User: The target is 4-hydroxyphenylpyruvate dioxygenase from Pseudomonadota: MQRSQPAAQSASSTQAAQGETAHGETTPVAPGLDYRAIDHIALAVVDLEAAVQLFTHVLGFRLMARRHIQGRKTGMRSAELESGGGLKFVLCQGTEPESQVSRLVSEFGPGVAHIALEVDDVAQTVDELRRRGMGFDTSVIEGPGLTQSFTSRDRNTGLSFEIIKRNGEHGFVDDNIQSLFDQLEKSDAY

The starting design is a 66-residue minibinder: QEPPASRATITLKLPSNMTKREMASQFQRALESAKDAEEVDINVDFDDDDDDDDDDFIDLLFWLLL

The two are predicted to dock like this:
């Protein structure tokens, strides 16, 4: 009977109660949730070079950059792709089985690691999403030229969302870096 | 025909007594110095051979590259 409550779920408006703020005031865009754009989509892939070929030779994206971050026991390769219309994808492959990206692929299969949603105010958007029942694996983190927060990974969709605003010239804020490190370590949100 | 892709290769030496804040600052400077390169290799060299912090630091770098 582990999965036997779908009928009770469908007979009950639990989703409607969660989605309602005040009866009669529903709108297509909830207050504080004006997403300006998809900033990028990050994909975790099995074979980065094959994925780059698919995006460049079949889908018509342009390869903008490659990055390789390598430590002793883990690492990651990435490729940034852009379309002529400004769509951005970041393809990622772990270099080792223990790399975070490799573990993500092992647990969820290859696919979307996260979708980054650009907003005007990250803290305000995060607060509203939490009020609506969204879980977050991180606090609001200020990093190099950006503010960001990551939702918990939803097991039904396999997605995590990044709430992001690119801004500023500030480097990492001391408390945010240690907090990000501690949060990501505890949550396996990688 | 076209010029070769611009490339940056950076070895980031991170002593074991460095705080995570200092490590992140060094990484940020490396990213900024290579922000215009089309290909960037960053090799992170910890002076501790068996430190599990390598895995955690690389995992953090994943999030910061996006």
């Amino acid at each position: 009977m582990q999965r036997s409550q779908p009928a009770a779920q469908s007979a009950s408006s639990t989703q409607a109660a969660q989605g309602e703020t005040a009866h009669g005031e529903t709108t297509p865009v909830a207050p504080g949730l004006d997403y300006r754009a998809i900033d990028h989509i990050a994909l975790a892939v099995v074979d980065l070079e094959a994925a780059v070929q698919l995006f460049t030779h079949v889908l018509g994206f342009r390869l903008m950059a490659r990055r390789h971050i390598q430590g002793r026991k883990t690492g990651m390769r990435s490729a940034e792709l852009e379309s002529g219309g400004g769509l951005k994808f970041v393809l990622c492959q772990g270099t080792e089985p223990e790399s975070q990206v490799s573990r993500l692929v092992s647990e969820f299969g290859p696919g979307v690691a996260h979708i980054a949603l650009e907003v005007d105010d990250v803290a305000q958007t995060v607060d509203e999403l939490r009020r609506r029942g969204m879980g977050f694996d991180t606090s609001v983190i200020e990093g190099p030229g950006l503010t960001q927060s990551f939702t918990s990974r939803d097991r039904n969709t396999g997605l995590s969302f990044e709430i992001i605003k690119r801004n500023g010239e500030h480097g990492f804020v001391d408390d945010n870096i240690q907090s990000l490190f501690d949060q990501l370590e505890k949550s396996d949100a990688y | 025909q076209e010029p070769p892709a611009s490339r940056a290769t950076i070895t980031l030496k991170l002593p074991s007594n460095m705080t995570k804040r200092e490590m992140a600052s060094q990484f940020q400077r490396a990213l900024e110095s290579a922000k215009d390169a089309e290909e960037v290799d960053i090799n992170v060299d910890f002076d501790d051979d068996d430190d599990d912090d390598d895995d955690d630091f690389i995992d953090l770098l994943f999030w910061l590259l996006l």

Where do they meet?

Reply: The binder's second strand pairs with the target strand from R66 to Q70. Its first helix lies against target F172, I177 and F181. Its second helix runs from an acidic start beside target R72 and K73 to a hydrophobic end near M76, V90 and C92. All structures and changes in binding here come from prediction, not measurement.

User: The first step is D56→E, in the second helix. What happens?

Reply: Predicted binding is essentially unchanged. Binder D56 only grazes target Y190, and the longer glutamate only grazes R103, so neither acid contributes much in this pose. The starting sequence remains the working design.

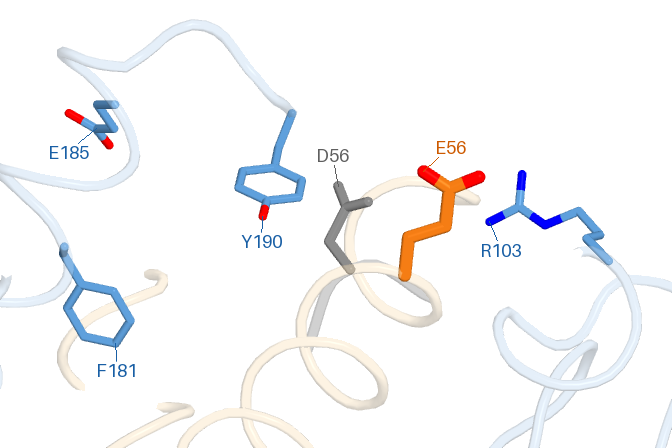
Binder D56→E near target R103 and Y190, with the old side chain gray, the new one orange and target residues blue. These views use one predicted model apiece and draw its polar contacts as dashes; some don't hold up in repeat predictions, and the text doesn't count them.

User: And its neighbor, D55→H?

Reply: It is predicted to be tolerated, without benefit, and is not kept. Binder D55 rests against target T74, whereas histidine finds no lasting partner. That contact seems dispensable at this stage.

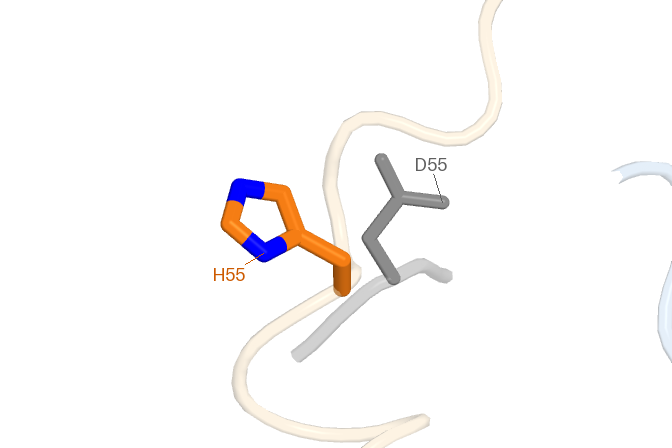
Binder D55→H, with the old binder laid onto the new pose and no target residue close enough to draw.

User: What about I42→Q, in the second strand?

Reply: This is computed to be unfavorable, and is dropped. Binder I42 forms backbone hydrogen bonds with target H68 and Q70 and lays its side chain against I69. With glutamine, the binder cannot be placed reliably. A polar amide is probably a poor substitute for a branched hydrocarbon that favors strands.

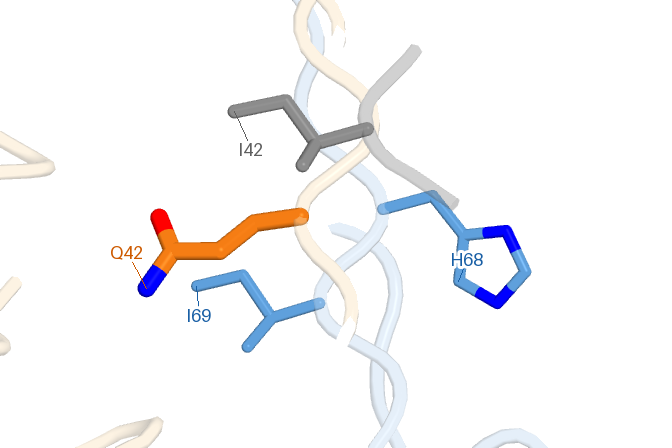
Binder I42→Q beside target H68 and I69.

User: Suppose E38→P, in the loop before that strand, comes with V44→W, within it?

Reply: The modelled interface holds level, so neither is adopted. Binder position 38 keeps its backbone hydrogen bond to target R66, and position 44 keeps its own to Q70. Main-chain pairing may explain why such different side chains fit.

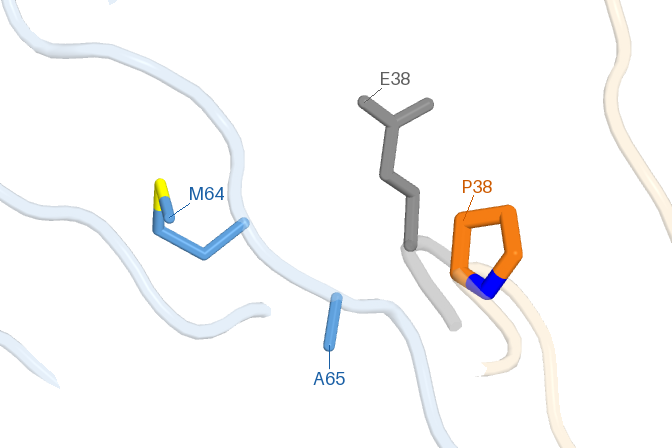
Binder E38→P beside target M64 and A65.

User: How does R21→E, in the first helix, fare?

Reply: There is no clear predicted gain or loss, and R21 stays. The binder gives up its salt bridge to target D174, but the pose shifts, and glutamate hydrogen-bonds to target S139 and touches I141. The new contacts may offset the old.

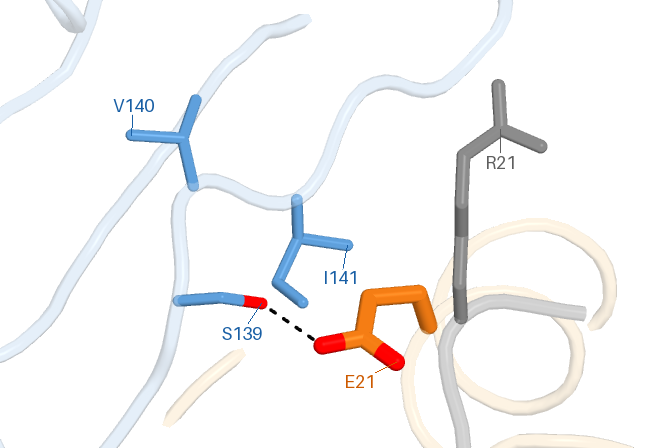
Binder R21→E near target S139 and I141, with the old binder laid onto the new pose.

User: What does L66→R do at the binder's C-terminus?

Reply: It is computed to be neutral, and is left out. Binder L66 nestles against target H40 and V90, with a backbone hydrogen bond to R166. Arginine loses these and brings its positive charge near that of target R166. The pose shifts, and fresh contacts, such as binder I10 with target L184, perhaps compensate.

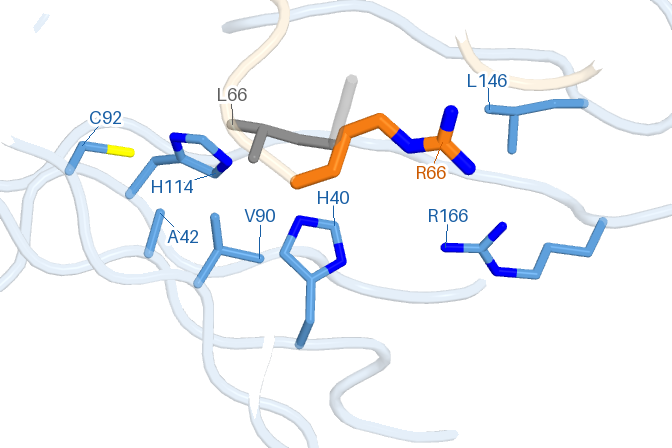
Binder L66→R among target H40, V90 and R166.

User: Now take R29→Q, in the first helix, together with L66→Q.

Reply: The pair is a predicted gain and enters the working design. Binder position 29 has no stable target contact either way. Binder Q66 keeps the backbone bond to target R166 but gives up leucine's packing. Elsewhere, binder D56 gains a salt bridge to target R103 and binder L64 meets target Q148, while binder R21 loses its salt bridge. Neither mutation can be credited alone.

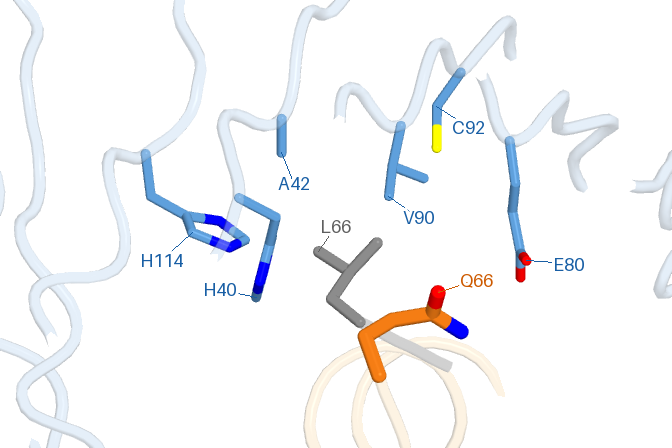
Binder L66→Q among target H40, V90 and H114.

User: From there, what about D47→E, in the loop after the second strand, with Q66→V?

Reply: The modelled interface deteriorates, so both are discarded. Binder E47 just brushes target R72, where aspartate had no regular partner. Binder V66 lies against target V90 and H114, and its backbone bond moves from R166 to H40. The salt bridge from binder D56 to target R103 disappears, which may matter, but blame cannot be divided between the mutations.

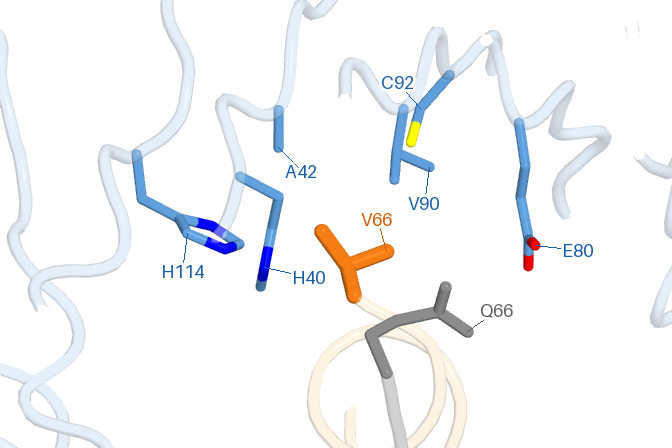
Binder Q66→V among target H40, V90 and H114.

User: And K20→R with R21→E, both in the first helix?

Reply: This variant is expected to be a weaker binder and is set aside. Binder K20 leans on target F181, a contact arginine fails to keep, while E21 goes from no firm contact as arginine to skimming target S139. The pose shifts, and binder L64 and L65 lose target Q148 and P144. R21→E alone was neutral, but in an earlier design, so K20→R is only a suspect.

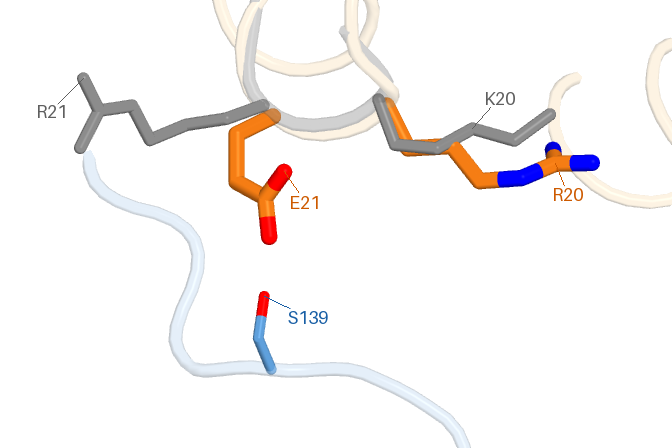
Binder K20→R and R21→E with target S139, the old binder laid onto the new pose.

User: What if F27→I, in the first helix, joins F62→W, in the second?

Reply: Together they are predicted to be damaging, and both phenylalanines stay. Binder F27 sits against target I69, which the smaller isoleucine hardly reaches. Tryptophan at binder 62 retains target I69, M76 and S78 but loses R67. Either change could loosen the fit around this strand.

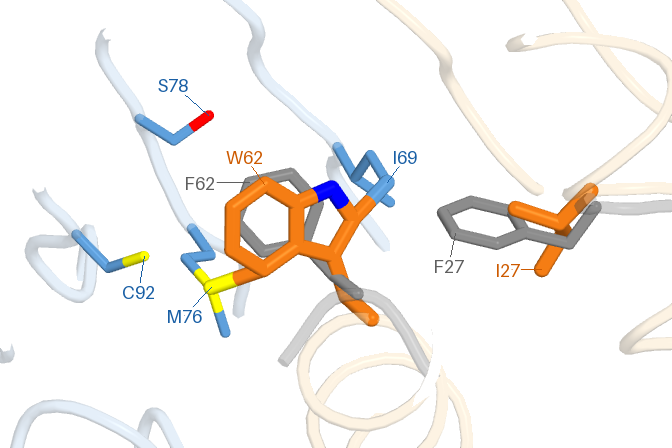
Binder F27→I and F62→W around target I69, M76 and S78, with the old binder laid onto the new pose.

User: How about A34→T, in the first helix?

Reply: The modelled interface improves, and T34 joins the working design. Neither alanine nor threonine holds a target contact here. Binder L31 now reaches target R67, while binder I42 and F62 lose contact with target I69 and R67 respectively. These exchanges do not explain the gain, which may be indirect.

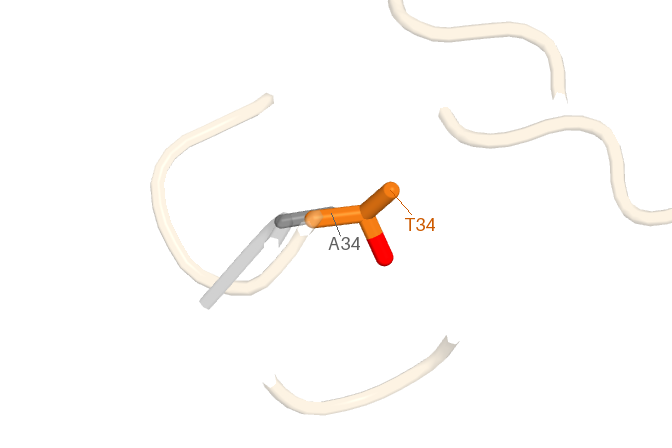
Binder A34→T, with no target residue close enough to draw.

User: Back in the second strand, what does V44→D do?

Reply: It brings a large predicted loss and is rejected. Binder V44 pairs through its backbone with target Q70, but with aspartate no trustworthy pose emerges. Tryptophan was tolerated here alongside E38→P, so the likely trouble is aspartate's charge and poor fit to strands, which could undo the pairing.

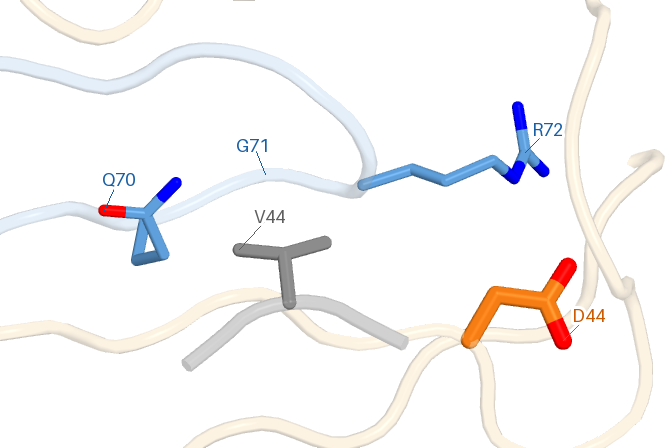
Binder V44→D near target Q70, G71 and R72, with the variant laid onto the earlier design's pose.

User: And next door, N43→L?

Reply: That is computed to be unfavorable, so N43 remains. Leucine presses against target Q70, which asparagine hardly touches, yet binder L31 loses target R67 and binder D51 loses its backbone bond to target R72. Closer local packing apparently need not help the whole interface.

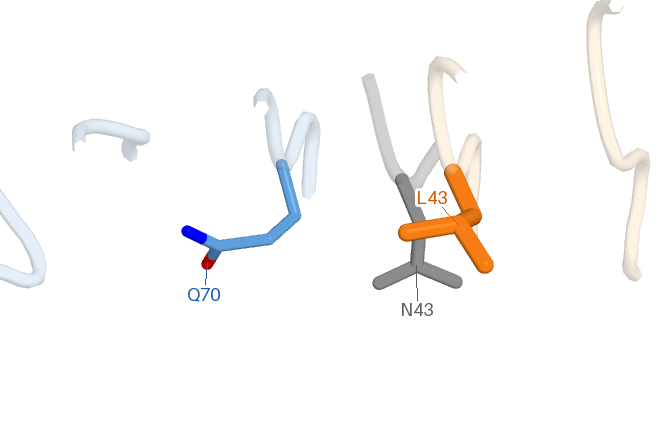
Binder N43→L beside target Q70.

User: What happens with D49→E, in the acidic loop?

Reply: Predicted binding stays about the same, and the mutation is not carried forward. Binder D49 only skims target R72, and glutamate has no lasting contact, so little seems to be at stake.

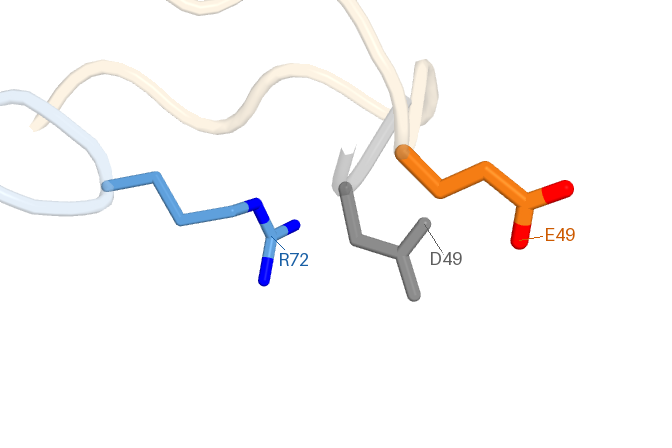
Binder D49→E near target R72.

User: Consider A24→V, in the first helix, with I42→N, in the strand.

Reply: This is expected to be a much weaker binder, and neither mutation is kept. Binder A24 has no firm target contact in the working design, whereas I42 pairs with target H68 and Q70. The variant has no dependable pose. The result echoes I42→Q and suggests that a polar amide suits this position badly, though V24 may contribute.

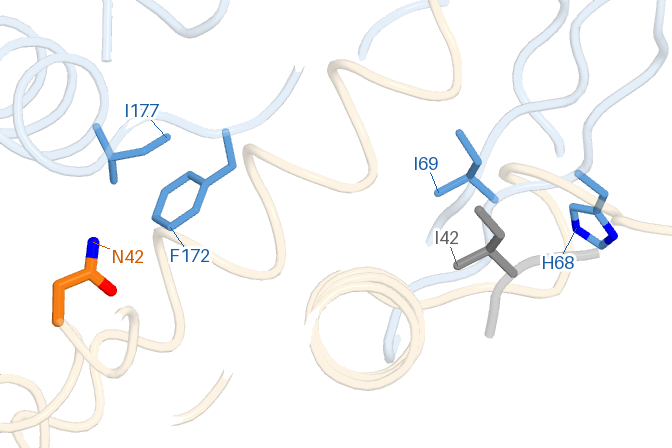
Binder I42→N near target H68, I69 and F172, with the variant laid onto the earlier design's pose.

User: What about Q28→L, in the first helix?

Reply: It is predicted to be advantageous and becomes part of the working design. Binder Q28 touches target P144, while leucine settles against F172, whose aromatic ring plausibly prefers a nonpolar partner. Binder I42 also regains target I69, and binder D55 adds contacts with target K73 and T74.

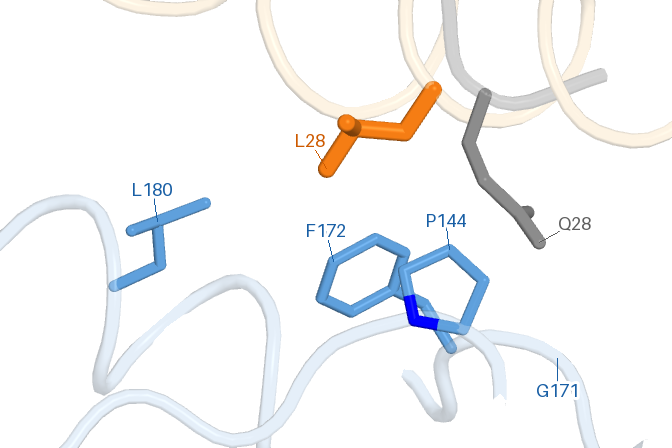
Binder Q28→L near target P144 and F172.

User: And D55→Q, in the second helix?

Reply: The result is a predicted loss, so D55 stays. This aspartate now hydrogen-bonds to the backbone of target R72, K73 and T74. Glutamine keeps only the K73 bond and contact with G71, and binder D56 loses target Q100 and R103. A short carboxylate seems to suit this loop. Histidine was probably tolerated earlier because the network had not yet formed.

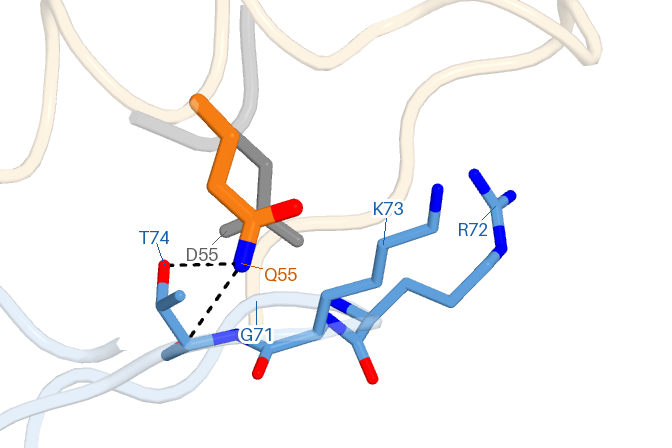
Binder D55→Q beside target G71, R72, K73 and T74.

User: Further along that helix, what does F62→I do?

Reply: The modelled interface deteriorates, and F62 is retained. Phenylalanine spans target R67, I69 and M76, while isoleucine misses R67, and binder D56 loses its hydrogen bond to target Q100. Tryptophan also missed R67 in its paired step, so phenylalanine's shape may fit best, although A34→T improved the prediction despite losing that contact.

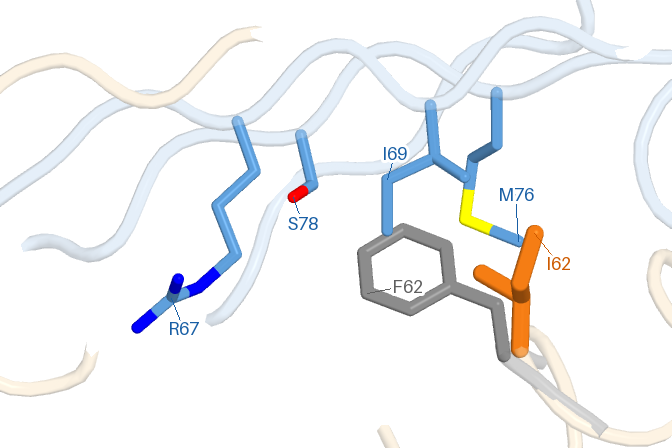
Binder F62→I among target R67, I69 and M76.

User: Which design comes out best, and what does this target want?

Reply: The best carries Q28→L, R29→Q, A34→T and L66→Q. It is expected to be a much stronger binder than the start, and its interface is modelled with confidence: QEPPASRATITLKLPSNMTKREMASQFLQALESTKDAEEVDINVDFDDDDDDDDDDFIDLLFWLLQ

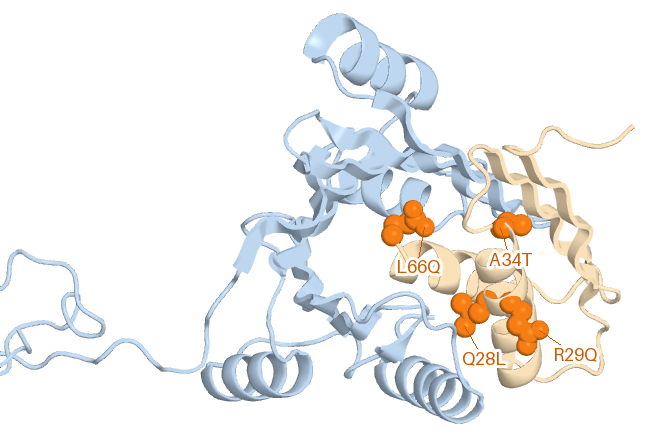
The final complex, with the target pale blue, the binder pale orange and side chains that differ from the start as orange spheres.

The predictions favor a binder strand whose backbone pairs with target R66, H68 and Q70, with nonpolar, strand-forming side chains at binder 42 and 44. Binder F27, I42 and F62 cover target I69, and leucine at binder 28 suits target F172. Binder W63 lies among target M76, C92 and L104, though it is never varied.

On the polar side, they favor aspartate at binder 55 for the target's R72 to T74 loop, with binder D52 and D56 meeting target K73 and R103. Binder Q29 and Q66 are supported only as a pair, and T34 helps for reasons that remain unclear.

They argue against polar amides at binder 42, aspartate at 44, leucine at 43, isoleucine at 62, and glutamine at 55 once its loop contacts have formed.